# Shaping a minibinder against a DUF438 domain-containing protein

The target is a DUF438 domain-containing protein from the bacterial candidate phyla, and the sequence used here may cover just one domain. Its binding site consists largely of loops and short helical stretches, which expose backbone groups as well as side chains.

Target sequence: MIGYVLCAVQIRNNLKRKCEKMIENLTKEELGGILEAVPVEISFVDKEDKVRYFNKEGRRIFPRTRAVIGRKVQQCHPKRSVHVVNQILDDFKKARRDTAEFWIRKEERLIYIRYFAVRDKDGNYLGCLETTQDITEIKKIEGEKRLLEGV

Starting minibinder, 67 residues: SAIEYLIELVKGQDIYKIISGMYKIAKKYSKKERKEIKKELKKYLKKHKDILNYSYLMDSTDEIFGN

Here is the predicted structure of the unmutated complex.
């Protein structure tokens, strides 16, 4: 939920006003807890390519340390893939696309990696949100489990 | 050894594997042993400043193994 609000903010006056108003109902402690609780690894890079935030320190599929904060993301990516990251960031800055996605196998796990352009209400680029999720068990879900049936 | 393992990961130049290996090693060893691992790993990194992630790896070594 909150990750999608941060990534997929629709640039509409009414929707942005409601989102801005809604976030004011959270303390910083609550917001941090929500970002730790979502079942997604999050990383945010600002418009100057500097890493500003990541969740789940010490327990990530793609690990980072606090030393990454304030560094250009290119300093923190493998050499063999940094040119892809640069292309994605350039595409977002020039509004050629707003998303990019990849998936890889890592041992027996299927890892789903997505990038989202984050923009303000006027469409100005604020940065790039990266999400990473193990979707191995999600792909196996069949049928339904309704709230009343699970209780 | 722990040092030899970490150096081999650094030679592989996959930043995610390197950081993951540092966390694994730090969990296995005492504070005193982590100090020695930190010292030797930084010594190796200083001899190879041309690696892509040098500055980040130096600072990450301090974060993971302690100042």
């Amino acid at each position: 939920m909150i990750g999608y609000v941060l990534c997929a903010v629709q640039i509409r006056n009414n929707l942005k006003r409601k989102c801005e108003k809604m976030i004011e109902n959270l303390t910083k402690e609550e917001l941090g807890g929500i970002l730790e609780a979502v079942p997604v690894e999050i990383s945010f890079v600002d418009k100057e390519d500097k890493v500003r935030y990541f969740n789940k320190e010490g327990r990530r599929i793609f690990p980072r340390t606090r030393a990454v904060i304030g560094r250009k993301v290119q300093q923190c990516h493998p050499k063999r893939s940094v040119h892809v990251v640069n292309q994605i960031l350039d595409d977002f800055k020039k509004a050629r696309r707003d998303t990019a996605e990849f998936w890889i196998r890592k041992e027996e796990r299927l890892i789903y990696i997505r990038y989202f352009a984050v923009r303000d209400k006027d469409g100005n680029y604020l940065g790039c949100l990266e999400t990473t999720q193990d979707i191995t068990e999600i792909k196996k879900i069949e049928g339904e489990k309704r709230l009343l049936e699970g209780v | 050894s722990a040092i030899e393992y970490l150096i081999e990961l650094v030679k592989g130049q996959d930043i995610y594997k390197i950081i993951s290996g540092m966390y694994k090693i730090a969990k296995k060893y005492s504070k005193k042993e982590r100090k020695e691992i930190k010292k030797e790993l930084k010594k190796y990194l200083k001899k190879h400043k041309d690696i892509l992630n040098y500055s980040y790896l130096m600072d990450s070594t301090d974060e993971i193994f302690g100042n």

All structures and outcomes here are computed rather than measured, with changes in binding reflecting how a model rates each predicted interface.

Each step mutates the running best, the top design so far. Target residues are always marked as such; all others are the binder's.

## Helix 2 and the target's loop prolines

Step 1 changes Tyr16 to Phe and Glu63 to Lys. Tyr16, in helix 2, rests against target Phe62, Pro63 and Pro78 and hydrogen-bonds to target His77; Glu63, in helix 4, only grazes the target. As long as this pair is included, the binder is predicted to fall far short of the running best. The model cannot place the variant reliably, and neither mutation can be blamed alone.

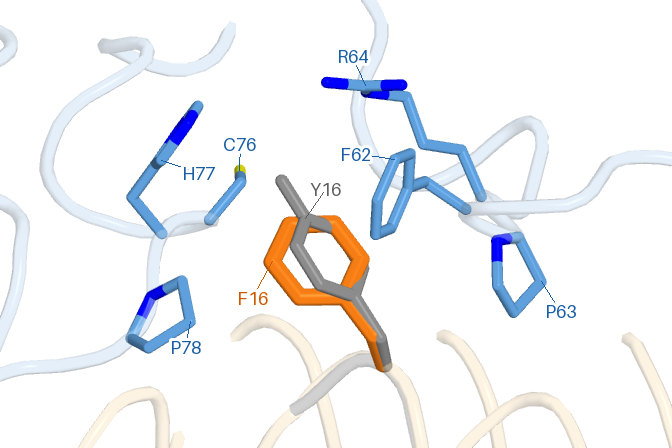
Tyr16 to Phe, overlaid on the earlier pose near target Phe62 and His77, with the old side chain gray, the new one orange and target residues blue. These views use one predicted model apiece and draw its polar contacts as dashes; some don't hold up in repeat predictions, and the text doesn't count them.

Step 2 changes the same Tyr16 to Arg, and Leu52, a loop residue touching target Lys79, to Lys. The predicted verdict is an impaired binder. No dependable binding arrangement emerges. Losing the aromatic ring could hurt, as could placing a positive charge beside a target lysine.

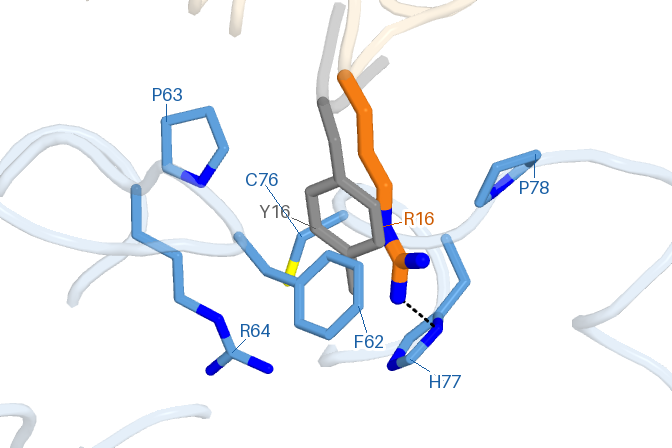
Tyr16 to Arg, with target Phe62, Pro63, His77 and Pro78.

Step 3 changes Asp14 to Thr and Ile15 to Tyr. Asp14, in a loop, forms a salt bridge with target Arg80, while Ile15, in helix 2, contacts target His77 and Pro78. The prediction flags a possible affinity loss. The variant's placement is uncertain; the missing charge and the bulkier ring are both plausible causes.

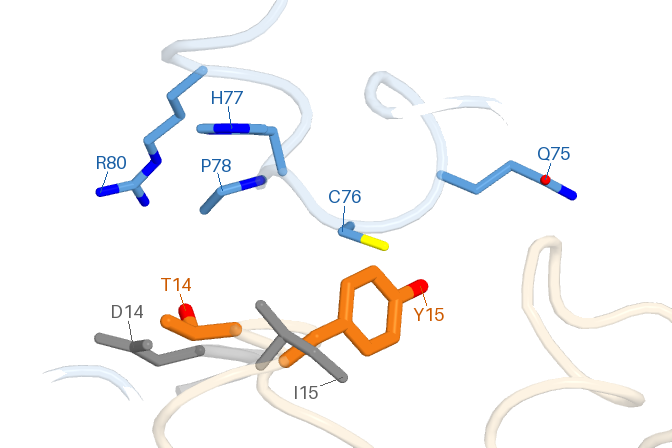
Asp14 to Thr and Ile15 to Tyr, with target His77, Pro78 and Arg80.

## Helix 4 along target Thr65 and Arg71

Step 4 changes Ile64, which leans on target Thr65, to Gln. Under this mutation, predicted binding is far worse, and no convincing complex forms. A polar amide probably cannot replace isoleucine's hydrophobic packing, whether against the target or within the binder.

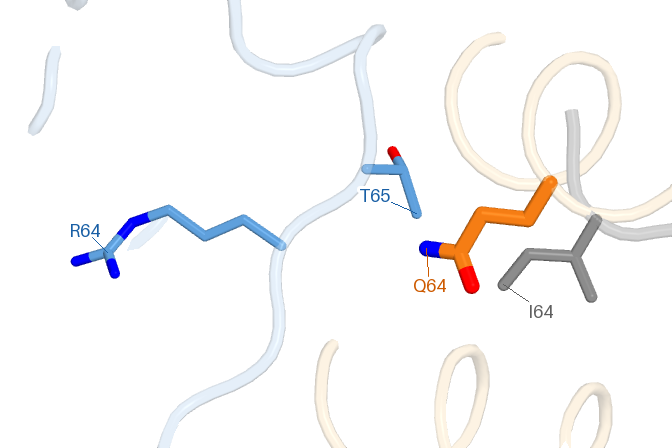
Ile64 to Gln, overlaid on the earlier pose beside target Arg64 and Thr65.

Step 5 changes Ser60 to Pro. The serine both touches and hydrogen-bonds to target Thr65. The model places this variant far below the running best and finds no settled position for it. Proline lacks both the hydroxyl and a backbone NH, so it likely costs the bond and distorts helix 4.

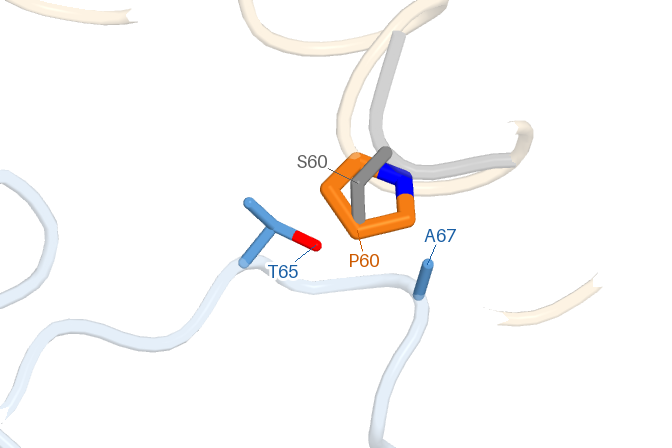
Ser60 to Pro, overlaid on the earlier pose beside target Thr65 and Ala67.

Step 6 changes Ser55, a hydrogen-bond partner of target Arg71, to Thr. Binding is expected to stay about level with the running best. Threonine retains a hydroxyl and the bond, and an added backbone hydrogen bond with that arginine brings no evident benefit. The starting design remains the running best.

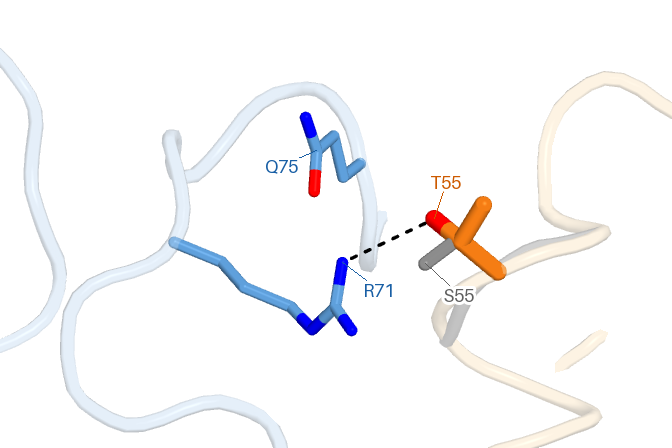
Ser55 to Thr, with target Arg71 and Gln75.

## Around target Cys76, His77 and Pro78

Step 7 changes Ile15, lying against target His77 and Pro78, to Pro. With this mutation included, the binder is predicted to outbind the running best. Pro15 keeps both contacts and adds target Cys76. Elsewhere, Asp14 meets target Pro78 and Glu63 engages target Arg66, while Tyr23 leaves target Thr65. Proline often suits a helix's first turn, where its backbone NH is not needed, and may stiffen this one. Pro15 is carried forward.

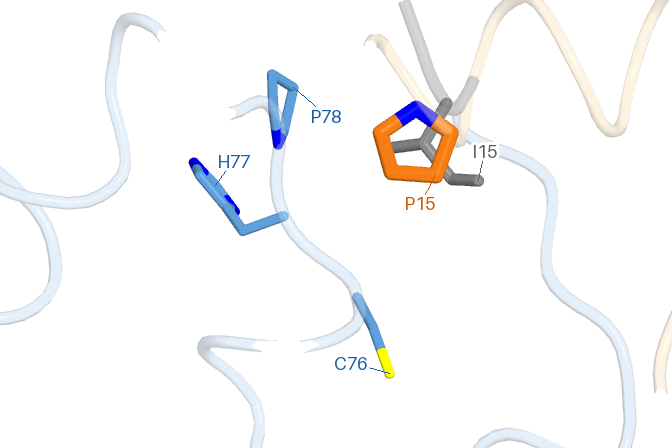
Ile15 to Pro, with target Cys76, His77 and Pro78.

Step 8 changes Tyr16 to Gln and Glu63 to Lys. Tyr16 still contacts both target prolines, and Glu63 now touches target Thr65 and bonds to the backbone of target Arg66. The computed verdict is a severely impaired binder, with no reliable placement. Lysine might seem to suit nearby target Glu57, but any such attraction fails to rescue this pair.

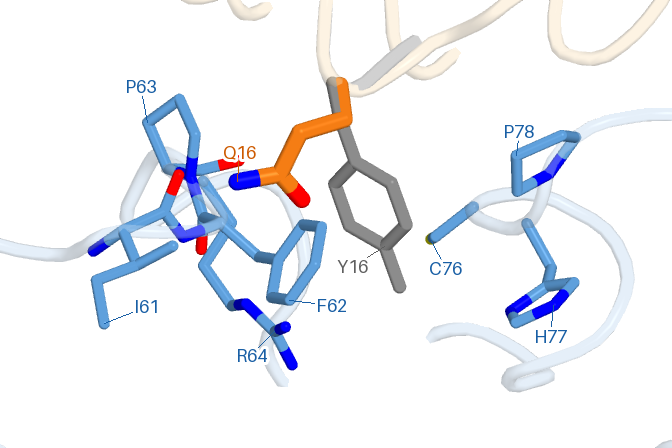
Tyr16 to Gln, overlaid on the earlier pose among target Phe62, Pro63, His77 and Pro78.

Step 9 changes Leu52, resting on target Lys79, to His. The model flags a possible affinity gain. His52 preserves that contact and hydrogen-bonds to the backbone of target Gln74 and His77, while Tyr16 picks up target Cys76. Histidine's ring can both pack and hydrogen-bond, which probably suits this exposed backbone. His52 is kept.

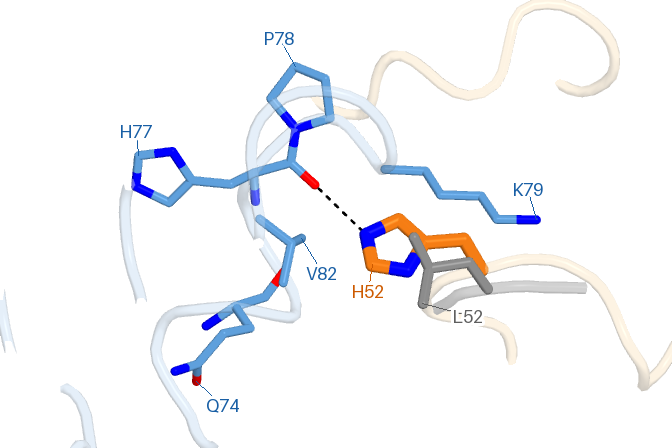
Leu52 to His, with target Gln74, His77 and Lys79.

Step 10 changes Tyr16 to Phe and Lys17 to Glu. Besides packing, Tyr16 now hydrogen-bonds to target Cys76 and His77; its helix neighbour Lys17 has no consistent partner. Under these mutations, predicted binding is better, and both are kept. Phe16 gives up the bonds but retains the packing, and Glu17 forms a salt bridge with target Lys106.

The credit cannot be divided, but the tyrosine hydroxyl looks dispensable here. The loss in step 1 may therefore reflect Lys63 or the earlier surrounding sequence.

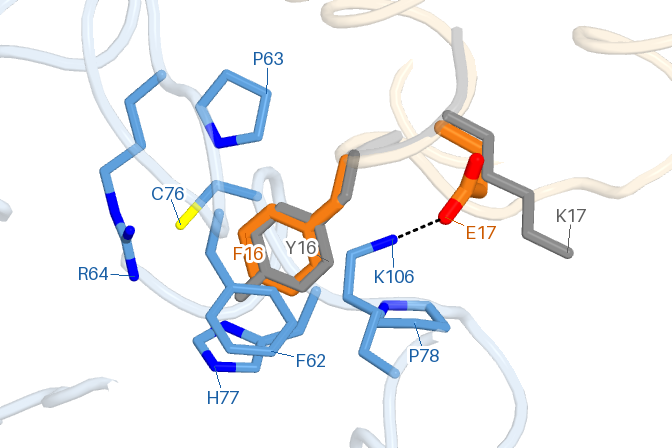
Tyr16 to Phe and Lys17 to Glu, with target Phe62, Pro63, His77 and Lys106.

## Hydrogen bonds from helix 4 and its preceding loop

Step 11 changes Ser60, still packed and bonded against target Thr65, to Asn. The prediction puts this variant below the running best. Asn60 keeps a hydrogen bond but loses the packing, and Ile19 also parts from that threonine. The larger side chain may hold the surfaces apart, suggesting that serine's small size matters.

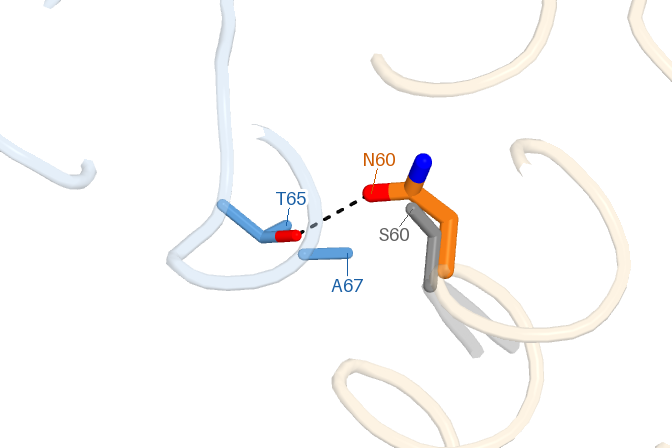
Ser60 to Asn, with target Thr65 and Ala67.

Step 12 changes Tyr56 to Phe and Glu63 to Gln. Tyr56 bonds to the backbone of target Thr65 and nestles among target Ala67, Val68, Arg71, Gln75 and Cys76; Glu63 bonds to the backbone of target Arg66 and Ala67. Binding is expected to decrease relative to the running best. Gln63 retains those backbone bonds, whereas Phe56 loses its own, and Phe16 sheds several contacts. The missing hydroxyl is the likelier cause, though it is not tested alone.

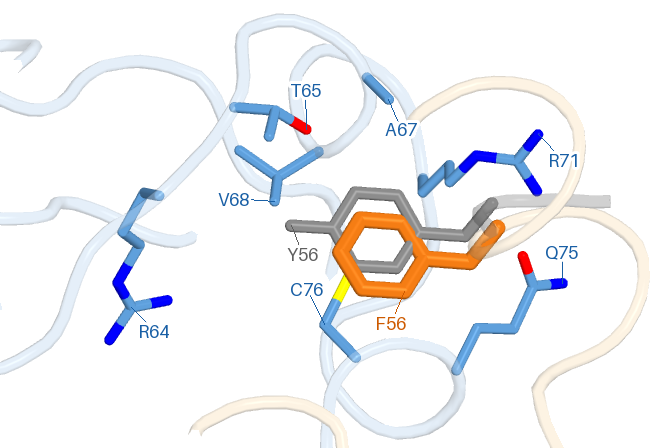
Tyr56 to Phe, with target Thr65, Ala67, Val68 and Arg71.

Step 13 changes Asn53 to Thr. This loop asparagine touches target Gln75 and bonds to its backbone. With threonine included, the binder is predicted to track the running best closely. Thr53 only brushes that glutamine, but Gln13 gains packing and a backbone bond with target Lys79, perhaps compensating. Asn53 stays.

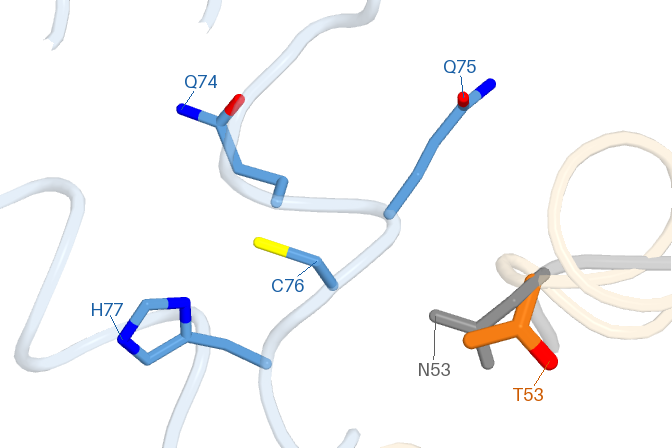
Asn53 to Thr, with target Gln74 through His77.

Step 14 changes Tyr56 to Arg and Glu63 to Tyr, replacing two partners of the target backbone from Thr65 to Ala67. The predicted verdict is a greatly impaired binder. Without a trustworthy complex the cause is unclear, although Arg56 would exchange a well-packed ring for a positive charge near target Arg71.

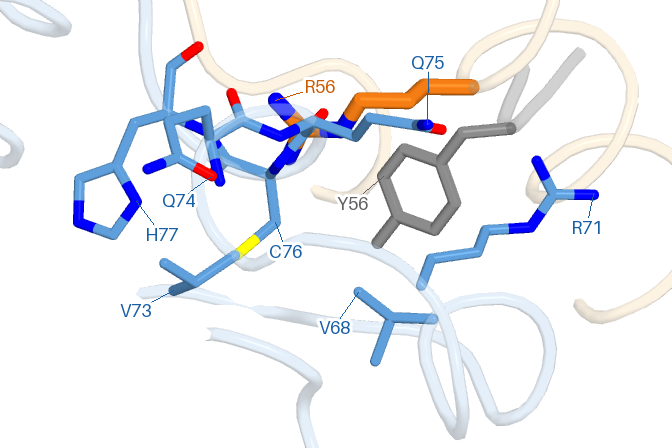
Tyr56 to Arg, overlaid on the earlier pose near target Val68, Arg71 and Cys76.

Step 15 changes His52 to Gln. The histidine contacts target Lys79 and bonds to the backbone of target His77. The computation flags a possible affinity loss. Gln52 keeps the packing without the bond, and Glu63 loses its backbone bonds too. Polarity alone seems insufficient; a rigid ring may aim a hydrogen bond better than flexible glutamine does.

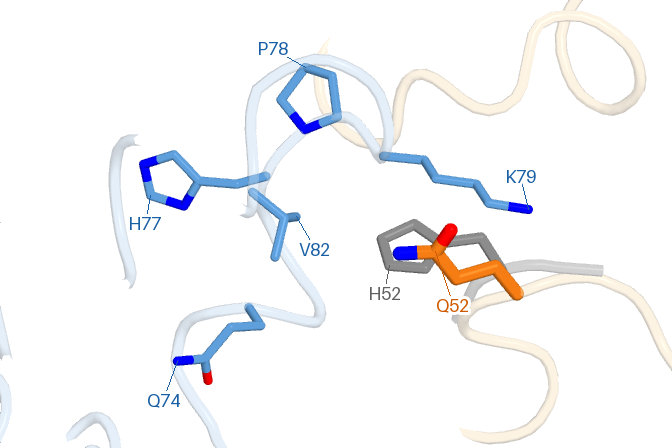
His52 to Gln, with target Gln74, His77 and Lys79.

## The edges of the interface

Step 16 changes Gln13 to Gly and Tyr23 to Met. Gln13, in a loop, skims target Pro78 and Lys79, while Tyr23, in helix 2, rests on target Pro63. Under this pair, modelled binding is better, and both are carried forward. Met23 holds the same contact, Gly13 stays peripheral, and Phe16 actually loses target Cys76 and Pro78. The contacts do not explain the gain.

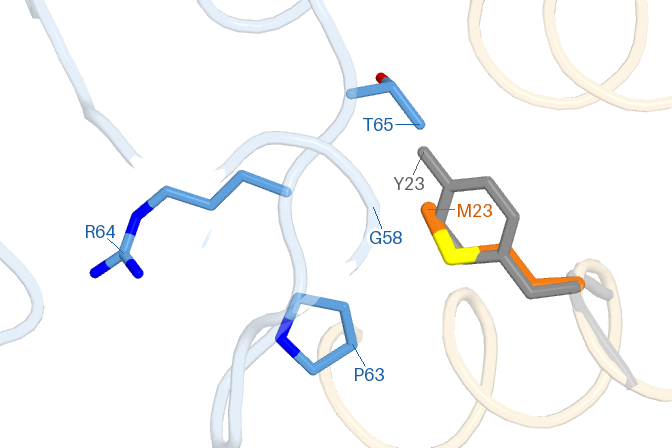
Tyr23 to Met, with target Gly58, Pro63 and Thr65.

Step 17 changes Glu63 to Ser. The glutamate lies near the like charge of target Glu57, but touches target Thr65 and Arg66 and bonds to the backbone of target Arg66 and Ala67. The model ranks this variant below the running best. Ser63 makes only glancing contact with target Thr65. Serine is probably too short, and the lost contacts appear to outweigh any relief from repulsion.

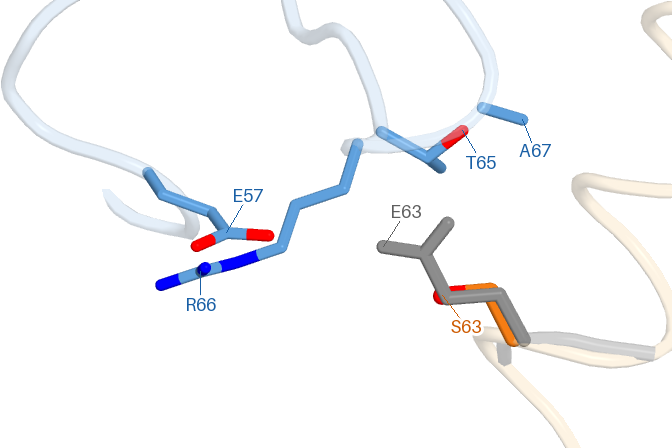
Glu63 to Ser, with target Glu57, Thr65, Arg66 and Ala67.

Step 18 changes Ser55, still bonded to target Arg71, to Pro. Binding is expected to remain roughly level, so Ser55 stays. Pro55 scarcely reaches target Arg71 and Gln75, suggesting that the bond contributes little. This position lies earlier in helix 4 than position 60, which may explain why it tolerates proline.

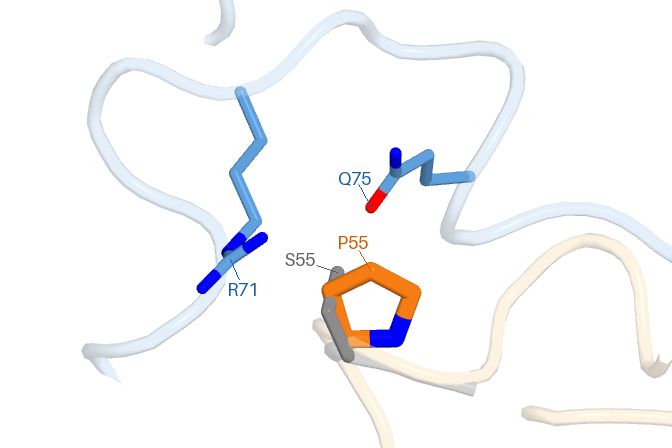
Ser55 to Pro, with target Arg71 and Gln75.

Step 19 changes Gly13 to Tyr and Ser55 to Asp. Gly13 grazes target Pro78 through Arg80, and Ser55 bonds to target Arg71. With both mutations included, the binder is predicted to underperform the running best. Neither new side chain makes firm contact, and Asp55 forms no salt bridge. Since proline loses the same bond harmlessly, the cost may come from aspartate itself or from losing glycine's flexibility.

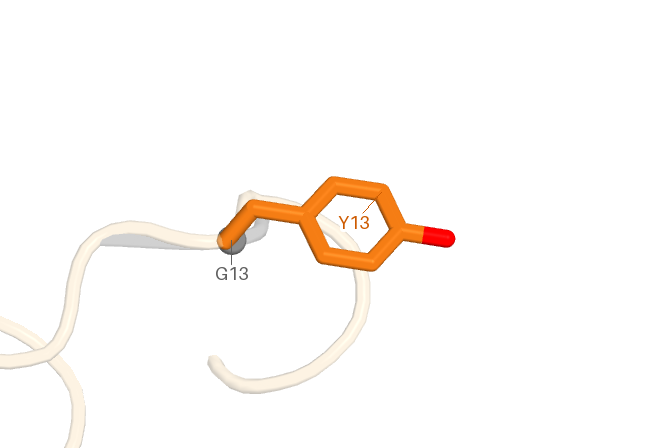
Gly13 to Tyr, with no target residue near enough to be drawn.

## The whole interface

The overall best is the design from step 16, predicted to bind far better than the start and modelled with a confident interface. It carries Gln13 to Gly, Ile15 to Pro, Tyr16 to Phe, Lys17 to Glu, Tyr23 to Met and Leu52 to His.

Final sequence: SAIEYLIELVKGGDPFEIISGMMKIAKKYSKKERKEIKKELKKYLKKHKDIHNYSYLMDSTDEIFGN

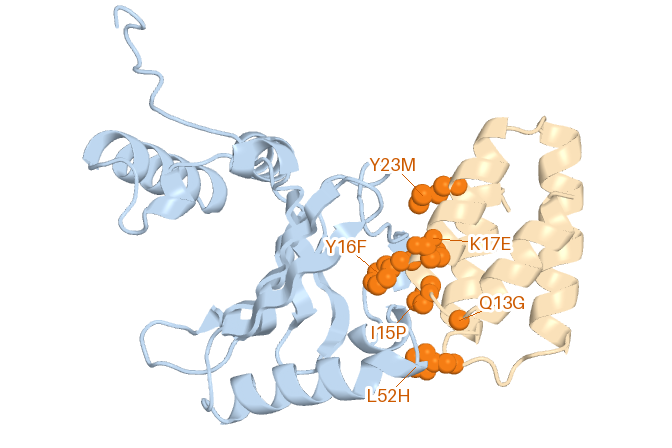
The final complex, with the target pale blue, the binder pale orange and side chains that differ from the start as orange spheres.

On helix 2, the predictions favor a nonpolar face: Pro15 against target Cys76 through Pro78, an aromatic ring at position 16 beside target Phe62, and Ile19 on target Pro63. Glu17, facing target Lys106, belongs to the favored design along with Gly13 and Met23, though each is supported only as half of a pair.

Along the target's exposed backbone, they favor side chains that both pack and hydrogen-bond, namely His52, Tyr56 and a long polar residue such as Glu63. Around target Thr65, they favor small Ser60 and hydrophobic Ile64. Asp59 pairs with target Arg71 but is untested, while positions 53 and 55 tolerate some change.

The predictions argue against proline or the larger asparagine at position 60, glutamine at 52 or 64, and a short side chain at 63. On the weaker evidence of paired mutations, they also argue against lysine at 63 and against giving up the aromatic ring at 16 or the tyrosine at 56.